Interviewer: What surface does this nanobody cover on the hypervirulence associated protein TUDOR domain-containing protein?

The target is: MAEQEFHTGDHVSWASHSGRAYGVVREKLTERTHVRGHAVNASPQEPQYRIRNDDSGRDVAHRPEVLRHEPQ

The starting nanobody is: QVQLVESGGGLVQPGGSLRLSCAASGFTLNGPFLTWVRQAPGKGPEWIADIFGDKQYYRDDSTKGRFTISRDNAKNTLYLQMTSLKPEDTALYYCTAILFLSPDSDNGLAYRGPGTQVTVSS

Predicted structure:
Amino acid sequence: MAEQEFHTGDHVSWASHSGRAYGVVREKLTERTHVRGHAVNASPQEPQYRIRNDDSGRDVAHRPEVLRHEPQ
Amino acid sequence: QVQLVESGGGLVQPGGSLRLSCAASGFTLNGPFLTWVRQAPGKGPEWIADIFGDKQYYRDDSTKGRFTISRDNAKNTLYLQMTSLKPEDTALYYCTAILFLSPDSDNGLAYRGPGTQVTVSS
Repeated sequence: MAEQEFHTGDHVSWASHSGRAYGVVREKLTERTHVRGHAVNASPQEPQYRIRNDDSGRDVAHRPEVLRHEPQ
Repeated sequence: QVQLVESGGGLVQPGGSLRLSCAASGFTLNGPFLTWVRQAPGKGPEWIADIFGDKQYYRDDSTKGRFTISRDNAKNTLYLQMTSLKPEDTALYYCTAILFLSPDSDNGLAYRGPGTQVTVSS
């Protein structure tokens, strides 16, 4: 699988129940944590990203393989 | 069991047209988030277009001007109509489907077909 890397401030999108959602990367997650009350089982080997949703202003965590880079 | 099978690729001259098909079995195409992706040798995968419900998304305006994503629920088949083809469109084209696991999260099961080769050459 191709390796994807994202940085704080990157604009991204992902598939959601309501259509394609858009947001901005806030943080790379490399250890177990919680985002808006949901457990996120991130590790250095399987990192995730905390993203601020553009529409809601709320944070969500996603694995890199479901994220797309978006132009600003 | 879920299966996606693409067809309709081939060799076509620049300026030509092709319609790619992605036939689904094991699930209905009206529920999942569906995407066409292409990958040229030595390059990373490049998404082209999505369809989810009645919403369509294209990578950019150039793609929207030449490619059209659609779905025929009666045939359980996803399509990509490609026009004005250029040599840089040469790639393996495959479809993906995301079936969401829970109403409370955007996590889902992702499925991919083996792809169909499109070669644009004079």

Designer: It covers the target's S16 to G19 loop, the flanking strand residues A15 and R20, and nearby R68. All structures and binding effects here are computed; none are measured. Numbering runs sequentially along each chain, without an antibody scheme.

Interviewer: Briefly, how does A110D change binding?

Designer: It erodes predicted binding. The binder's A110, in CDR3, has no steady contact, and with aspartate the model cannot place the nanobody reliably. The contacts don't explain why. Alanine stays.

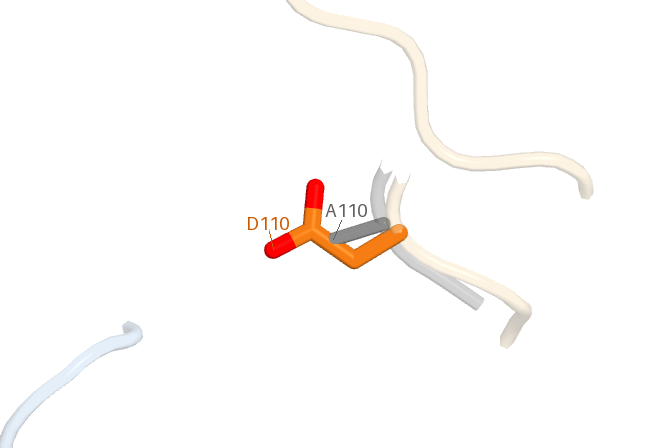
A110D is overlaid on the earlier pose, old side chain gray and new orange, with no target residue (otherwise blue) near enough to draw. In every panel, a dashed line is a polar contact in that particular model; the text goes by what most predictions agree on, which may be fewer bonds.

Interviewer: True or false: F33Y/Y57W strengthens binding.

Designer: True, predicted binding improves, making this candidate the baseline. In CDR1, tyrosine keeps phenylalanine's packing against target A15, G19 and R20. In CDR2, position 57 trades packing and a backbone hydrogen bond at target R20 for contact with G19, whose lack of a side chain may suit a broad ring. This comparison cannot separate the swaps.

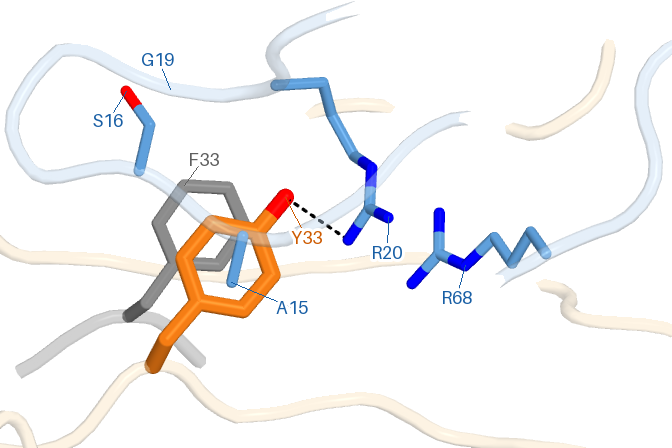
F33Y appears beside target A15, G19 and R20.

Interviewer: How does Y33F stack up against that baseline?

Designer: Ahead of it in predicted binding, so it is carried forward. Without the hydroxyl, the ring keeps target A15 and G19 but leaves R20, which binder T35 and W47 now engage. W47 also hydrogen-bonds to target E70. Only Y57W now differs from the start, so that swap helps on its own.

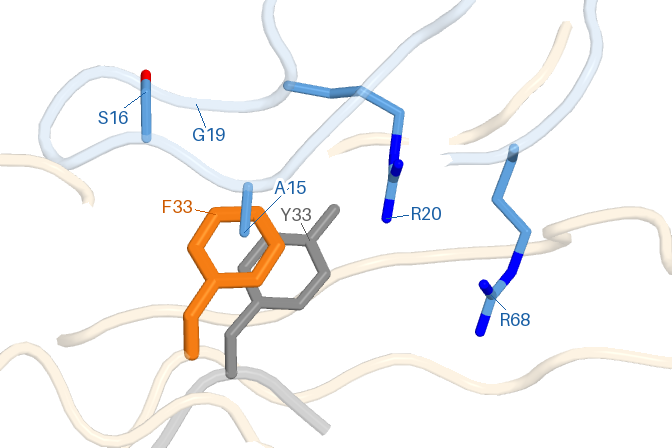
Y33F appears beside target A15, G19 and R20.

Interviewer: Does F33Y/I98T/N107Y make the binder stickier?

Designer: No, it is modelled as far less sticky. Y33 regains target R20, while in CDR3 the smaller, polar T98 keeps target A15 but loses V66. Y107 reaches target H38, H62 and the A61 backbone. The pose shifts, and the recent T35 and W47 contacts vanish. No single swap can be blamed.

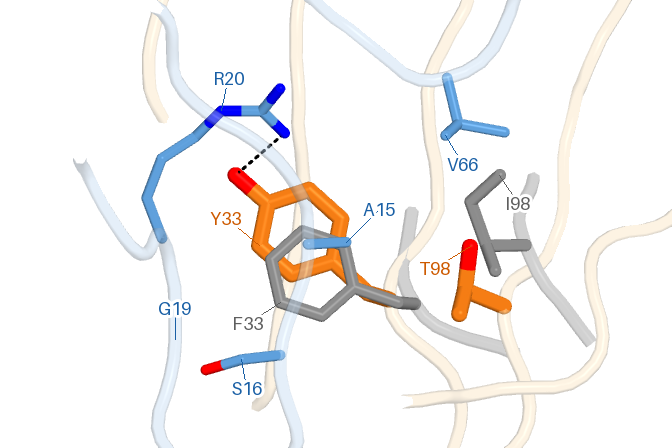
F33Y and I98T are shown with target A15, R20 and V66.

Interviewer: What affinity change is expected for F52W?

Designer: A predicted decrease. This CDR2 phenylalanine rests against target H17. Tryptophan keeps that contact and adds a hydrogen bond to the H17 backbone, so the contacts leave the loss unexplained.

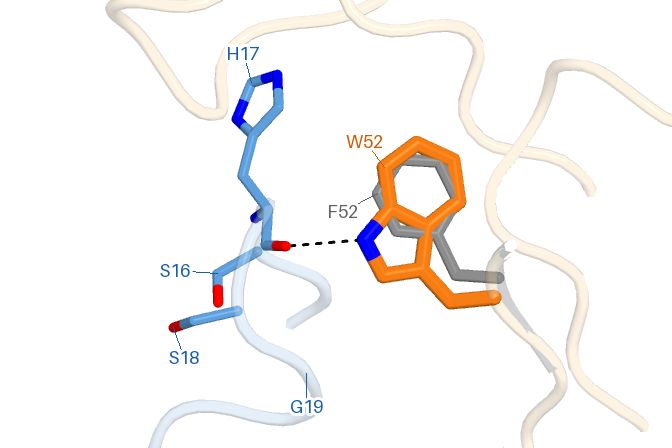
F52W is shown along target S16 to G19.

Interviewer: What's the verdict on A110D in this baseline?

Designer: Unfavorable: much weaker predicted binding. Alanine now grazes target R63, E65 and V66, and aspartate leaves no dependable pose. A charge may be hard to accommodate at that edge in this design.

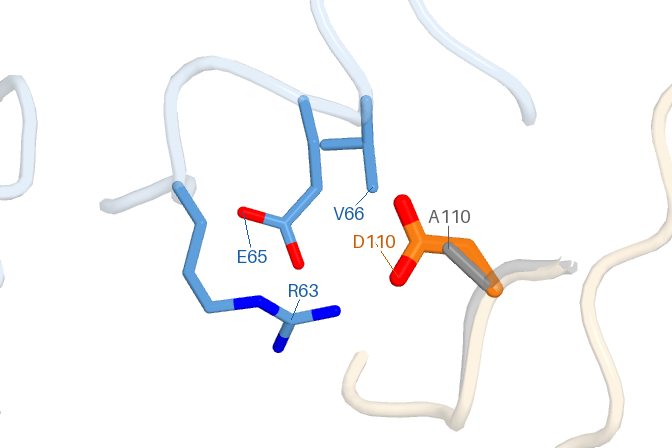
A110D is overlaid on the earlier pose near target R63, E65 and V66.

Interviewer: How does N107Y/A110D change binding?

Designer: It sharply erodes predicted binding. D110 forms a salt bridge with target R63, but the nanobody shifts. Y107 finds no steady partner where asparagine brushed target A61 and H62, and binder T35 and W47 lose target R20. A new salt bridge need not mean a better interface.

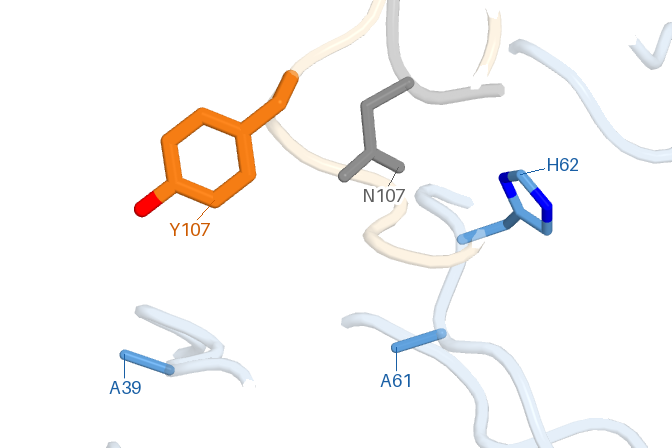
N107Y appears with target A39, A61 and H62.

Interviewer: True or false: I98Y/L99V/N107Y strengthens binding.

Designer: True, computed binding improves, and this becomes the baseline. Y98 preserves isoleucine's packing on target A15 and V66, while position 99 has no lasting contact before or after. Y107 now lies against target H38, V60 and H62 and hydrogen-bonds to the A61 backbone. The wider footprint plausibly helps, but N107Y also appears in losing candidates, so credit belongs to the combination.

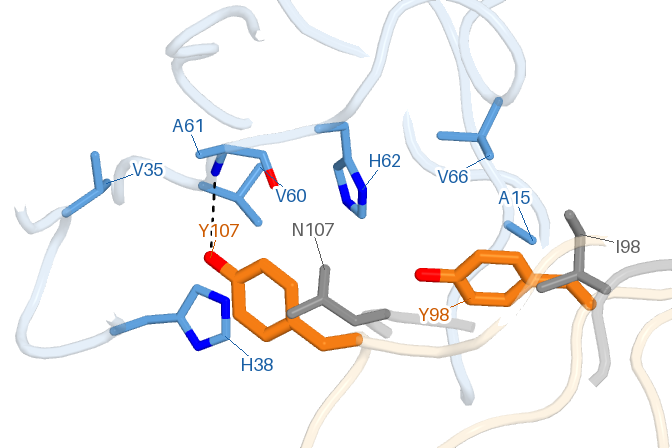
N107Y and I98Y appear with target A15, H38, V60, H62 and V66.

Interviewer: How does F33Y compare with this baseline?

Designer: Roughly level in predicted binding. Tyrosine adds packing and a hydrogen bond to target R20, but binder W47 loses target R20 and E70. The gains and losses may cancel, and phenylalanine stays.

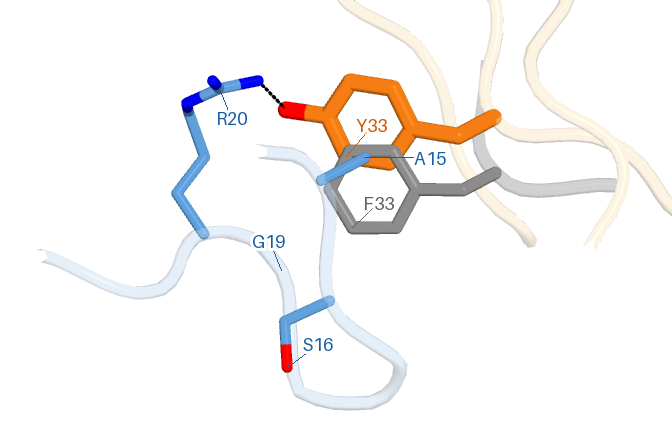
F33Y is shown against target A15, G19 and R20.

Interviewer: Does T35E/S105T make it stickier?

Designer: No, far less sticky in the prediction, with no reliable placement. In the baseline, T35 in CDR1 skims target R20, and S105 in CDR3 hydrogen-bonds through its backbone to target H17. Glutamate's length and charge or threonine's branching might disturb that fit.

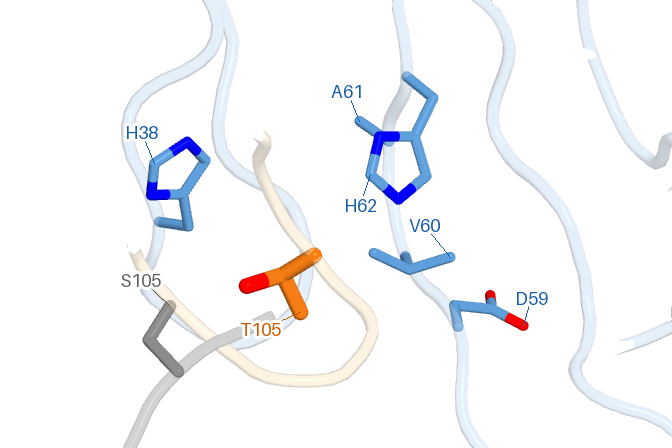
S105T is overlaid on the earlier pose near target H38, V60 and H62.

Interviewer: What affinity change is expected for F33R/P103N?

Designer: A large predicted decrease, and the pose becomes uncertain. A flexible, charged arginine replaces the ring covering target A15 and G19, which offer it no opposite charge. Binder P103 only brushes target H17, but its rigidity may shape CDR3. Either swap could matter.

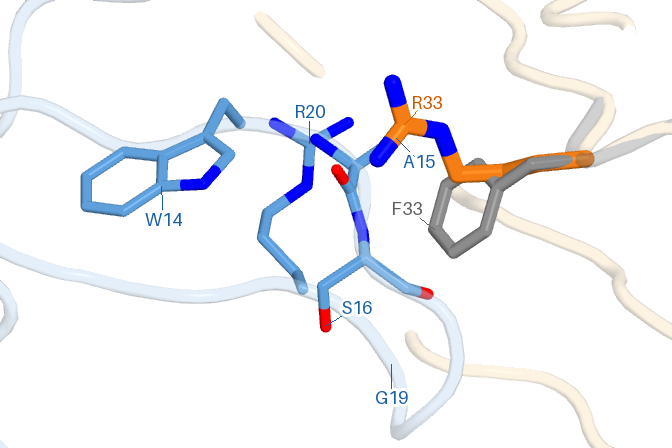
F33R is overlaid on the earlier pose beside target A15, G19 and R20.

Interviewer: What's the verdict on A110D with the current CDR3?

Designer: Indifferent: no real change in predicted binding, so alanine stays. Aspartate rests against target V66, which alanine only grazes, while binder V37 loses target R68. The remodelled CDR3 may hold the nanobody well enough to tolerate a previously costly swap.

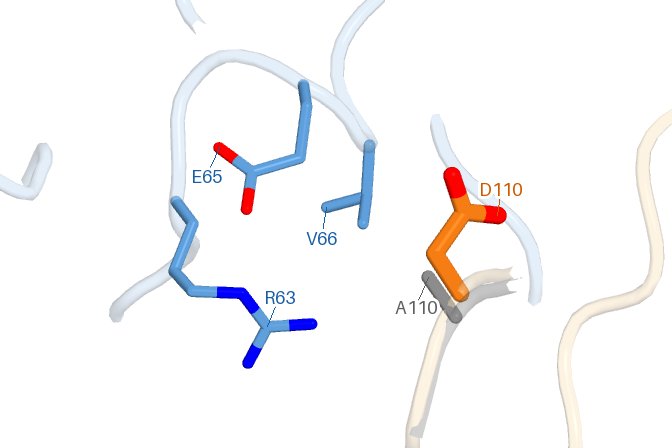
A110D appears beside target R63, E65 and V66.

Interviewer: What does D50E/P103N do to binding?

Designer: It greatly erodes modelled binding. D50 in CDR2 pairs with target R20, and the longer glutamate bridges both R20 and R68. However, framework residues V37, P45 and W47 lose their packing on target R68, Q4 and R20, respectively. N103, like proline, hardly meets target H17. Lost packing or a looser CDR3 may outweigh the added bridge.

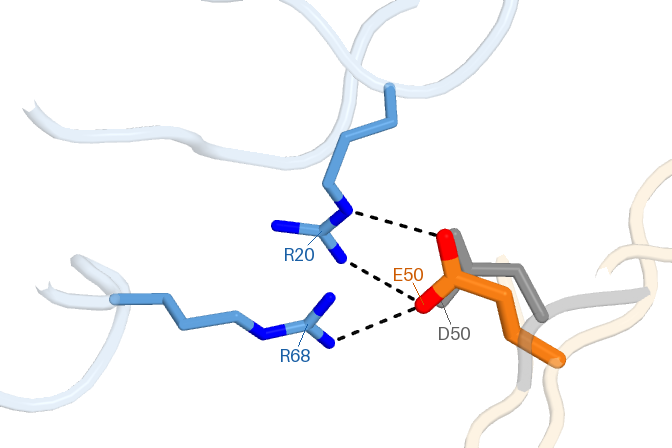
D50E is shown with target R20 and R68.

Interviewer: True or false: R59H/F100Q strengthens binding.

Designer: False; predicted binding gets far weaker, and no trustworthy pose emerges. Binder R59 forms a salt bridge with target E70, which a shorter, mostly neutral histidine is unlikely to keep. Binder F100 spreads across target A15, S16 and H17, and glutamine lacks its flat, nonpolar face. Both losses may contribute.

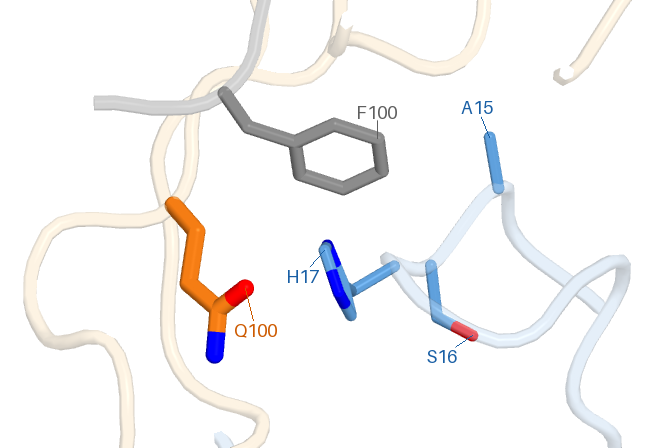
F100Q appears beside target A15, S16 and H17.

Interviewer: How does F33V/T96N stack up against the baseline?

Designer: Far behind in predicted binding, without a convincing placement. Valine is hydrophobic but may be too short to cover target A15 and G19 as phenylalanine does. Binder T96 only skims target R68, though changing it could unsettle the base of CDR3.

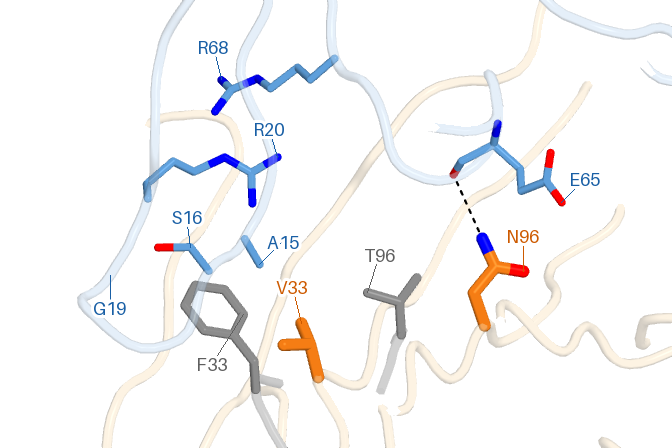
F33V and T96N appear with target A15, G19 and R68.

Interviewer: Does F33S/S102R/P103A make the binder stickier?

Designer: No, it is computed to be much less sticky, with its position unresolved. Serine removes the ring from target A15 and G19. Arginine adds bulk where the binder's S102 backbone bonds to target H17, and alanine removes the neighboring proline's constraint. Their effects cannot be separated.

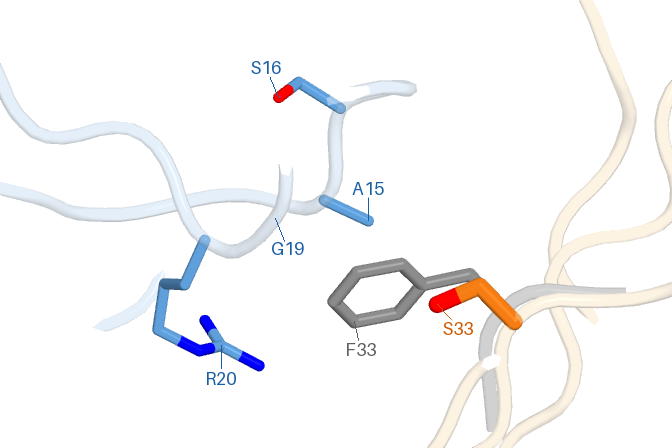
F33S is overlaid on the earlier pose near target A15, G19 and R20.

Interviewer: What affinity change is expected for F33E?

Designer: A large predicted decrease, again without a reliable pose. This swap isolates position 33. Although target R20 is nearby, a carboxylate apparently cannot replace a ring lying over A15 and G19.

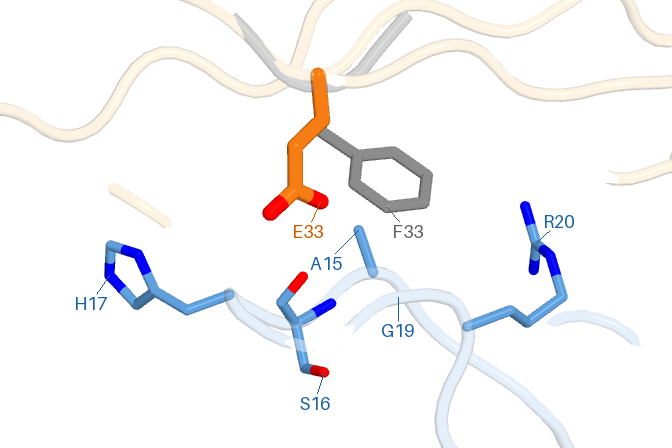
F33E is overlaid on the earlier pose beside target A15, G19 and R20.

Interviewer: Which candidate is best overall?

Designer: The one carrying Y57W/I98Y/L99V/N107Y. Its predicted binding is far better than the starting nanobody's, and its interface is modelled with confidence.

Its sequence is: QVQLVESGGGLVQPGGSLRLSCAASGFTLNGPFLTWVRQAPGKGPEWIADIFGDKQWYRDDSTKGRFTISRDNAKNTLYLQMTSLKPEDTALYYCTAYVFLSPDSDYGLAYRGPGTQVTVSS

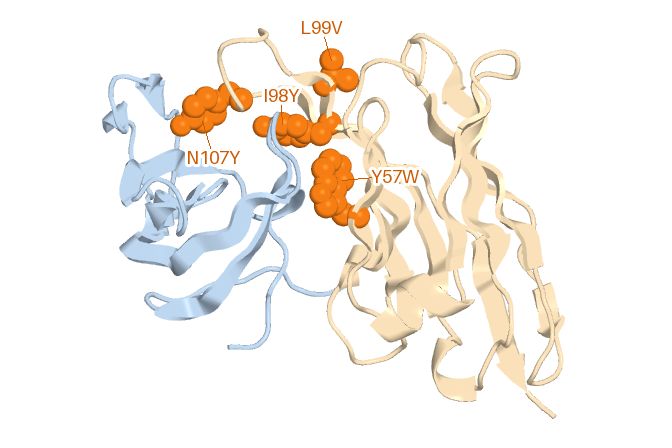
The final complex shows the target in pale blue and the binder in pale orange, with changed side chains as orange spheres.

Interviewer: What does this target want from a binder?

Designer: The predictions favor aromatic side chains around the target's A15 to G19 stretch, supplied by binder F33, F52, W57 and F100. Binder S102, S105 and D106 add hydrogen bonds to target H17. They also favor Y98, V99 and Y107 as a set, with the tyrosines covering target V66 and the H38, V60 and H62 patch. Opposite charges pair binder D50 with target R20 and binder R59 with target E70, beside nonpolar framework packing from V37, P45 and W47.

The predictions argue against glutamate at binder position 33 and tryptophan at 52, and aspartate at 110 is neutral at best. Every candidate lacking a ring at 33 or proline at 103 fares far worse, though most carry several swaps. An added hydrogen bond or salt bridge is no assurance of improvement, particularly when existing packing is lost.